Designing a Minibinder against Phage Regulatory Protein CII

A surface rich in charged side chains poses a chemical problem: water already solvates it well, and a binder must repay the cost of displacing that water with well-placed partners. The site on phage regulatory protein CII from Sphingomonas was such a surface, with arginines, lysines and carboxylates interspersed among small nonpolar patches. No binding was measured here; every structure and outcome was a computed prediction.

Target sequence: MKPERLALKRAFADTIKGVGGLEAAAEFCRVGKSVLGDAQNPNCPDRWPPLDVIADLEPLARDRDGWPHVTRALCREMGGSFVPHPAGVAAGGDLMLRAGELVKEASDVVTSLARALADKKFDTKERREVRAEINQLVELAVGMAALVDASGEQN

Starting 74-residue binder: MEEYLDELRKKYRKLVKKYGKEEGIDKFLKYFLKELGYDDEDADFEDLNEFGLSPDSFMELAEEFEEYDKKNGQ

Backbone model:
Amino acid sequence: MKPERLALKRAFADTIKGVGGLEAAAEFCRVGKSVLGDAQNPNCPDRWPPLDVIADLEPLARDRDGWPHVTRALCREMGGSFVPHPAGVAAGGDLMLRAGELVKEASDVVTSLARALADKKFDTKERREVRAEINQLVELAVGMAALVDASGEQN
Amino acid sequence: MEEYLDELRKKYRKLVKKYGKEEGIDKFLKYFLKELGYDDEDADFEDLNEFGLSPDSFMELAEEFEEYDKKNGQ
């Protein structure tokens, strides 16, 4: 089993725990406790959850750290990152206000990067801080794209 | 027996034996993340979230390895 596949198994185990364990998870999908148990077990390398079971269970584990577990693991395997839509992307959002927020966050990214590089040390703490600003920028952009799409569909 | 899983158990065992449980687990975390392509000497448990994992999931893996060693390493 490759390291990525072990991580994927552990991500599914996190989903199961976030739902409340094997018995609880079996109540919310079409497969039973035994199938779920094998699917999360790294000693069963040929047993995996069906895709629809993942879709059923992952939303129910929302409060667990690292959520959405399997989704994030798959995104990383594809060389990408999962980016949730911001809360409150409801109809009626102000696109120009969102555009202003985007510009401000882009400035914060540049400022944080300039400060981090000014001392000619780009340590791990500074890299994490810069990355956090970048993540905020990406989330704002994704939320704005959703508003643009929703505005077009209403027409 | 899953060969990669067995190699991870051996690595965990070596690190805990050499550094003690607390520091050994931290070094094992860094090793595991490096295997996933996240090579950062200051990596911590929060970085597991990038891979969809909770810190609790990693601690449970370590506990599973210790239980396996008790059953098979006597």

Each trial introduced several swaps into the template, meaning the best design up to that point, and was compared with it. Swaps always refer to binder residues.

(1) With D42T, S54V and S57Y in the sequence, predicted affinity was far lower, and the variant could not be placed reliably. Binder loop residue D42 had hydrogen-bonded to target T124, while S54 and S57, around the start of helix 4, both bonded to target D14. Valine has no hydroxyl and tyrosine holds its own much farther out, so this polar network was probably disrupted.

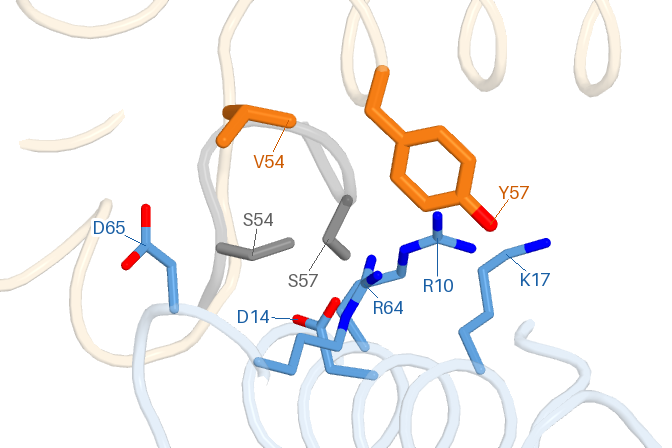
S57Y and S54V overlaid on the template's pose near target R10, D14 and R64, with old side chains gray, new ones orange and target residues blue. These views use one predicted model apiece and draw its polar contacts as dashes; the text goes by what most predictions agree on, which may be fewer bonds.

(2) Y4I with E64R appeared strongly detrimental to predicted binding, leaving the pose uncertain. In the binder's first helix, Y4 had lain against target M1, K2 and P3; in its fourth, E64 had paired with target R10. Isoleucine offered less surface than the ring, and arginine replaced an attraction with a possible repulsion.

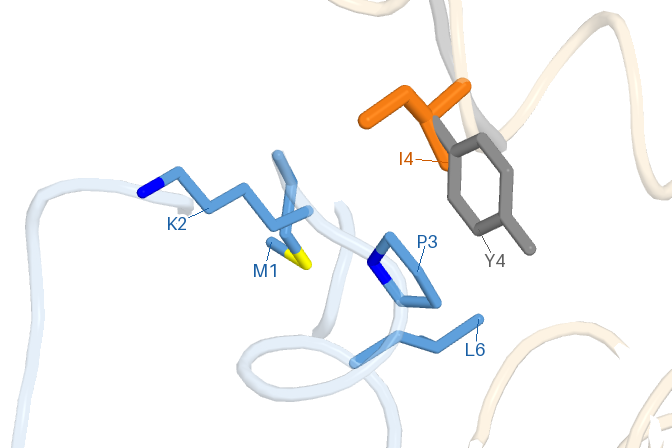
Y4I overlaid on the template's pose beside target M1, K2, P3 and L6.

(3) Y4A, A43L and D56W, compared with the template, were predicted to reduce affinity, and no dependable pose emerged. Alanine removed the ring that had covered the target's N-terminus. Binder A43 and D56 had only grazed target R128 and R64, respectively, and greasy replacements may have suited those charged neighbors poorly.

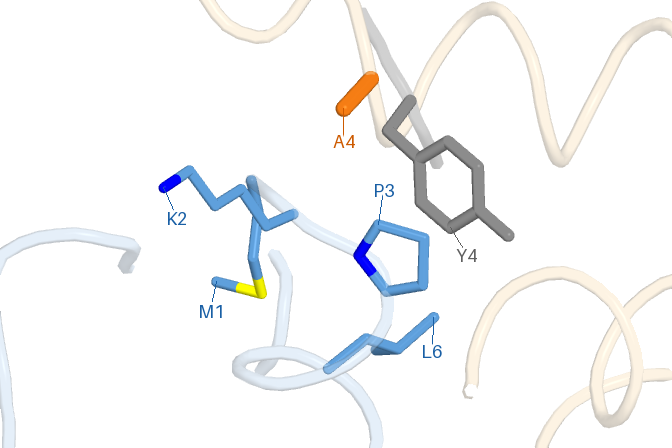
Y4A beside target M1, K2, P3 and L6.

(4) In the computational screen, E2V, Y4L, F51W and E60Q were predicted to weaken binding, with the binder's placement unresolved. Binder E2 had hydrogen-bonded to the backbone of target M1, F51 in helix 3 had rested on target R76, and E60 had formed a salt bridge with target K17. Two charges were removed and two aromatic side chains altered, so no single cause could be assigned.

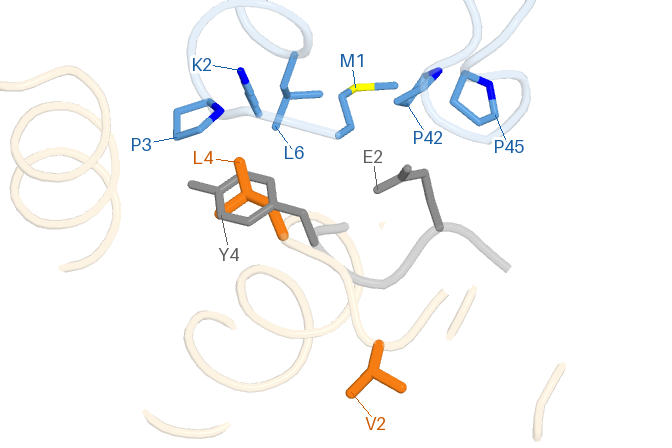
Y4L and E2V near target M1, P3 and P45.

(5) Modelled binding with G52H, S54K and S57K worsened sharply, and no trustworthy complex was found. Binder loop residue G52 had bonded through its backbone to target H69, an approach that a side chain might obstruct. The lysines replaced compact hydrogen-bonding groups with long cations near target R10 and R64.

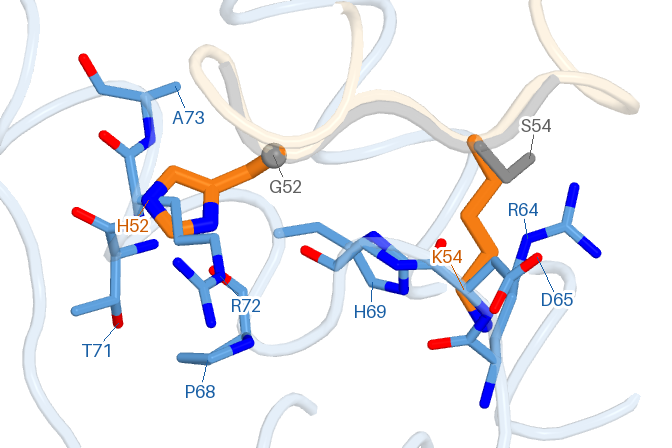
G52H and S54K overlaid on the template's pose near target R64, D65 and H69.

(6) For the variant carrying N49L, E50W, G52M and S54T, predicted affinity was far below the template's, and the pose was doubtful. Binder N49 had touched target G66, and E50 had sat loosely near target R72 and R76. Threonine preserved the hydroxyl at position 54, but its added methyl, or the new bulk at 50 and 52, may have crowded this stretch.

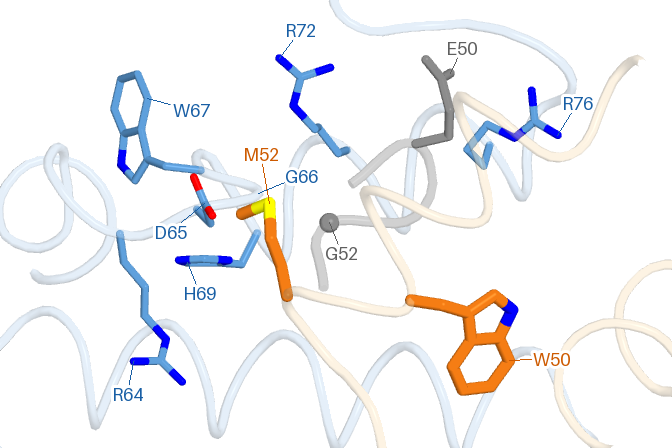
G52M and E50W overlaid on the template's pose near target H69, R72 and R76.

(7) Once E2D, D44N, E60D and L61M were introduced, predicted affinity was higher, and this variant became the template. Binder D2 kept the bond to target M1 but no longer reached P45, and N44 gave up the salt bridge to target R128. Binder D60 still paired with target K17, M61 still leaned on target R10, and N49 newly touched target D65. These contacts did not readily explain the gain.

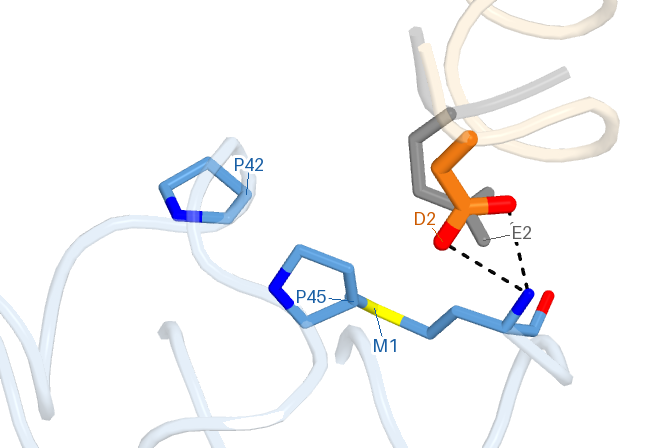
E2D beside target M1, P42 and P45.

(8) K27R, L53I and S57T appeared beneficial to computed binding, and all three were carried forward. Binder R27, like the lysine, made no lasting contact. In the loop before helix 4, I53 packed against target A7 and R10, where leucine had met R10 and A11. Binder T57 exchanged a backbone bond to target R10 for packing on R10 and D14 and hydrogen bonds to D14 and K17. Threonine's combination of methyl and hydroxyl plausibly suited this site, although it was not tested alone.

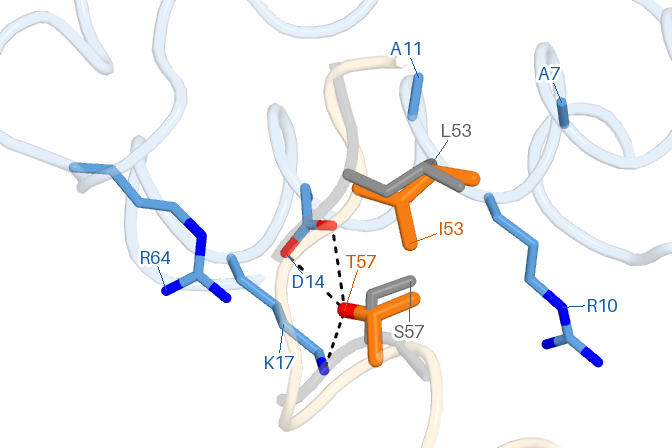
L53I and S57T among target A7, R10, A11, D14 and K17.

(9) D2Y, G52T and T57R, relative to the new template, were predicted to reduce affinity greatly, with no credible pose. Tyrosine removed the carboxylate beside target M1, and threonine added a branched side chain where glycine had approached target H69. Arginine at binder position 57 was probably too long, and unfavorably charged, to sit between target R10 and K17.

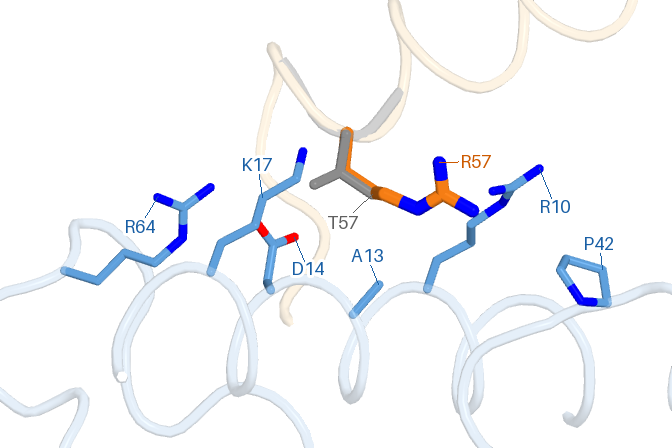
T57R overlaid on the template's pose near target R10, D14 and K17.

(10) The screen predicted that L5T, P55E and K70R would leave binding about unchanged, and they were not adopted. Binder L5 had packed on target L6 and P42, which threonine only brushed, while positions 55 and 70 had no steady partners before or after. Binder D56 lost both a salt bridge to target R64 and an unfavorable approach to D14, changes that may have offset each other.

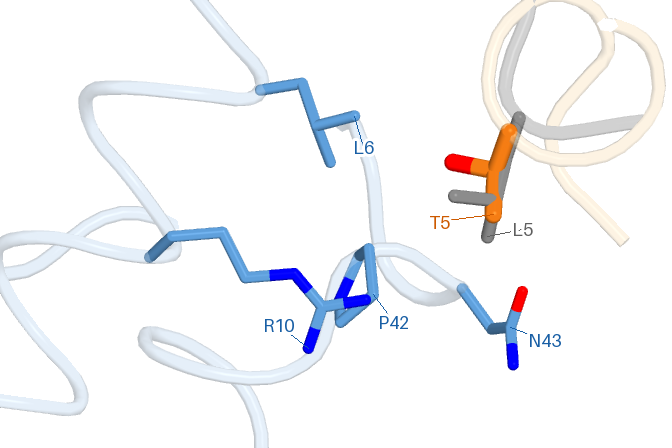
L5T near target L6 and P42.

(11) Predicted binding with A62V and K70R held roughly level, and the template was retained. Neither helix 4 position engaged the target in either form. Binder L5 lost contact with target P42, and binder E35 with target P3, suggesting that these peripheral contacts contributed little.

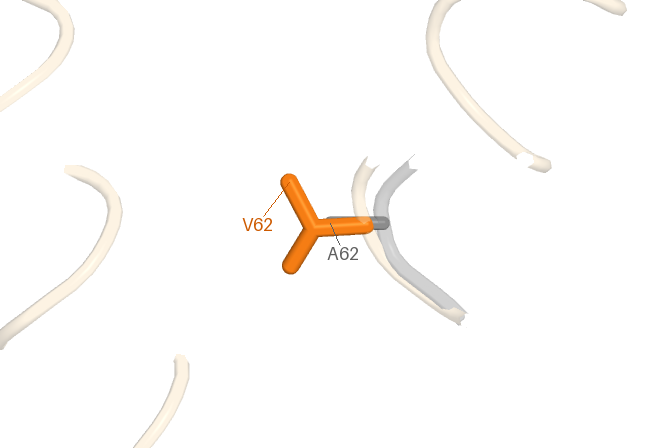
A62V, with no target residue close enough to be drawn.

(12) The variant with E50F, G52L and I53D had far lower predicted affinity than the template and could not be positioned with confidence. Binder E50 had by then formed a salt bridge with target R76 and a hydrogen bond with S81, neither available to phenylalanine's side chain. Leucine added bulk near target H69, and aspartate put a charge where isoleucine had covered target A7.

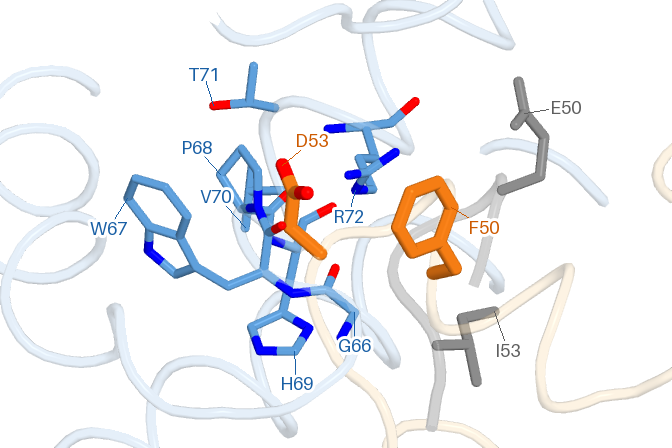
E50F and I53D overlaid on the template's pose near target G66, H69 and R72.

(13) With D2E and N49L in place, affinity was predicted to be higher, and the pair entered the template. The restored binder glutamate reached target P45 again while keeping the hydrogen bonds to M1 and N43. In helix 3, L49 packed on target D65 as well as G66. Binder F32 also met target L6, whereas M61 and E64 left target R10. Broader packing may explain the gain, and the result suggested that N49L had not been the main liability in trial 6.

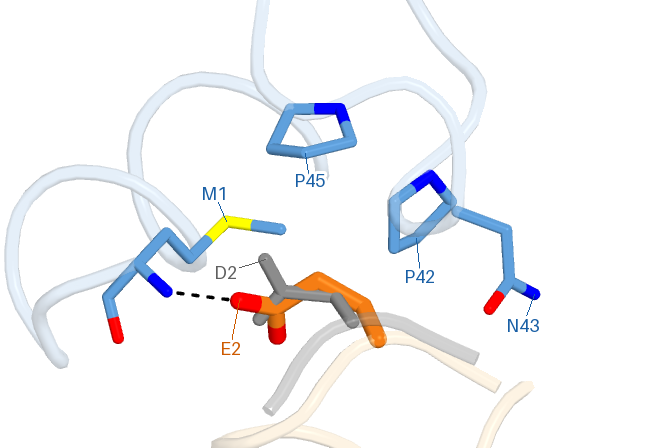
D2E beside target M1, N43 and P45.

(14) F32W with L36I appeared detrimental to predicted binding. In binder helix 2, tryptophan extended the contact with target L6 to A7 and R10, and I36 touched target P3 and A7 as leucine had. Binder E2, however, lost its bond to target N43. The larger ring or the branched isoleucine may have shifted the fit; additional contacts did not ensure improvement.

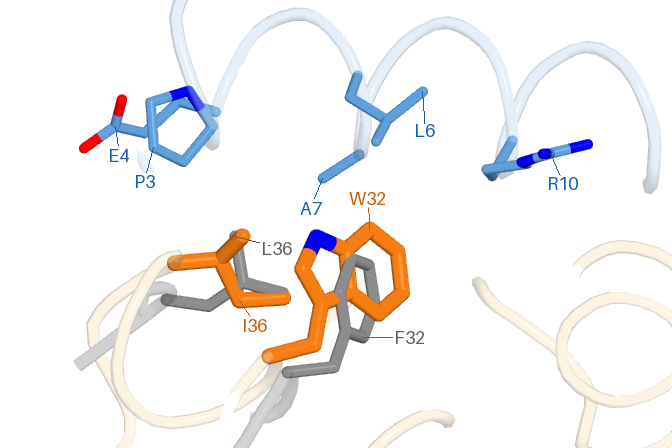
L36I and F32W facing target P3, L6, A7 and R10.

(15) Y4R and E35D, set against the template, were predicted to lower affinity. Binder Y4 had covered target M1, P3 and L6, but arginine reached only L6, from which binder L5 and F32 both withdrew. Binder D35 still touched target P3. A loosened nonpolar cluster was a plausible cause, despite binder M61 and E64 returning to target R10.

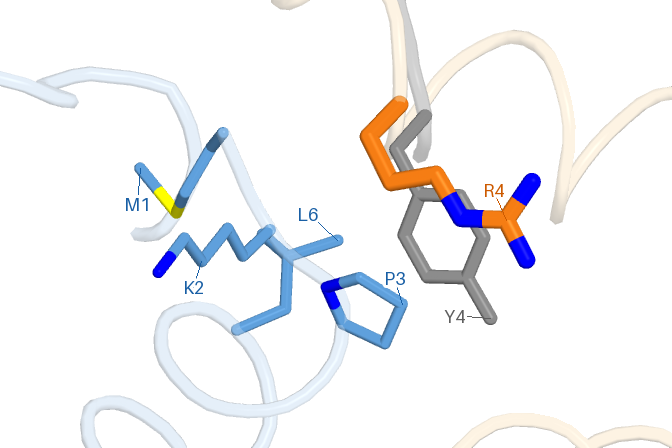
Y4R beside target M1, K2, P3 and L6.

(16) In the screen, Y4L, L8V, D42S and I53L were predicted to weaken binding substantially. Binder L4 met target M1 and K2 but not P3 or L6, and V8, like leucine, scarcely reached L6. Binder S42 lost the hydrogen bond to target T124, while L53 added contact with target A11. The lost ring and hydrogen bond may have outweighed the new packing.

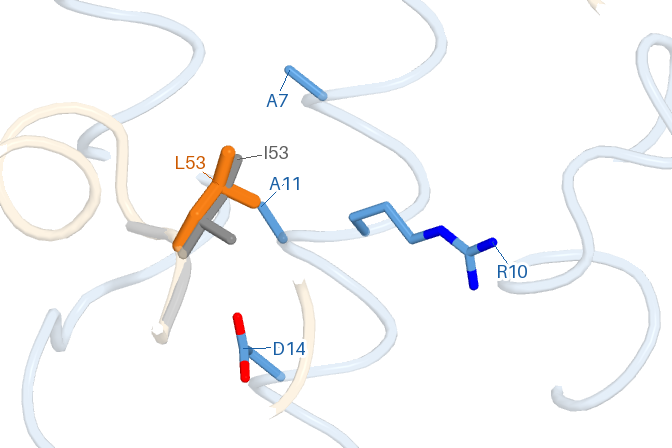
I53L near target A7, R10, A11 and D14.

(17) Computed binding with Y4E, L36I and D42E worsened. Binder E4 bonded to the backbone of target K2 but left P3 and L6, and binder E2 lost its hold on target M1 and N43. Binder I36 kept leucine's partners. Binder E42 retained the charge but not the hydrogen bond to target T124, suggesting that side-chain length mattered there.

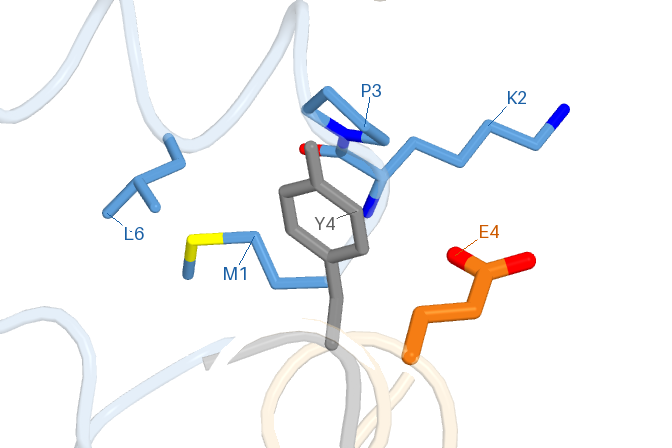
Y4E beside target M1, K2, P3 and L6.

(18) For the variant with Y4H and D60E, predicted affinity fell far below the template's. Histidine's smaller, more polar ring touched only target M1, and binder E2 again lost its bonds as the binder's own M1 moved in. Because binder E60 preserved the salt bridge to target K17, the rearranged N-terminal contacts seemed the likelier cause.

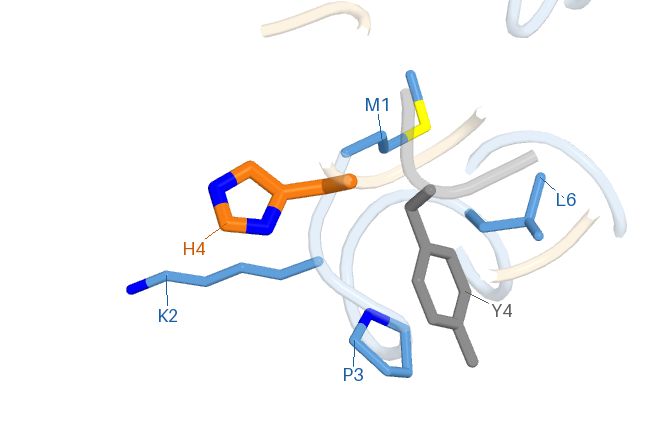
Y4H beside target M1, K2, P3 and L6.

The best design was that of trial 13, which had a confidently modelled interface and was predicted to bind far better than the start. It carried K27R, D44N, N49L, L53I, S57T, E60D and L61M.

Final binder: MEEYLDELRKKYRKLVKKYGKEEGIDRFLKYFLKELGYDDEDANFEDLLEFGISPDTFMDMAEEFEEYDKKNGQ

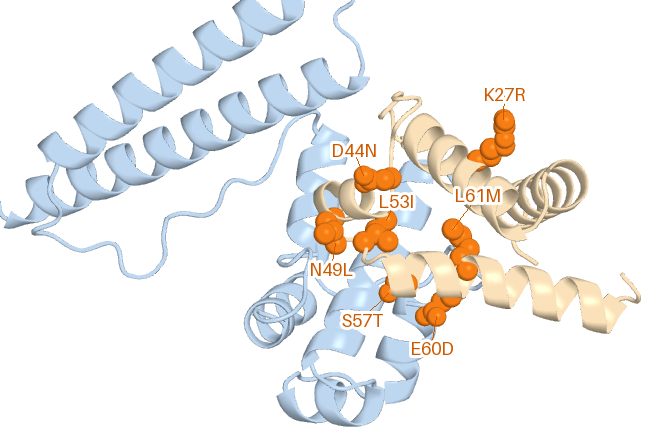
The final complex, with the target pale blue, the binder pale orange and side chains that differ from the start as orange spheres.

Although no swap was tested singly, the predictions favored a consistent chemistry. At the target's N-terminal patch, they favored binder Y4 across M1, P3 and L6, flanked by E2, F32 and L36; every variant that replaced the tyrosine fared worse. At the center, they favored glycine at binder position 52 beside target H69, isoleucine at 53 against target A7 and R10, and small hydroxyl side chains, S54 and T57, for target D14. Around these, the preferred design placed binder L49 on target D65 and G66, F51 on target R76, and aspartates at 42, 47 and 60 toward target T124, R128 and K17, respectively. The predictions argued against any side chain tried at 52, large or cationic residues at 54 and 57, and exchanging the hydrogen-bonding D42 for even a close relative.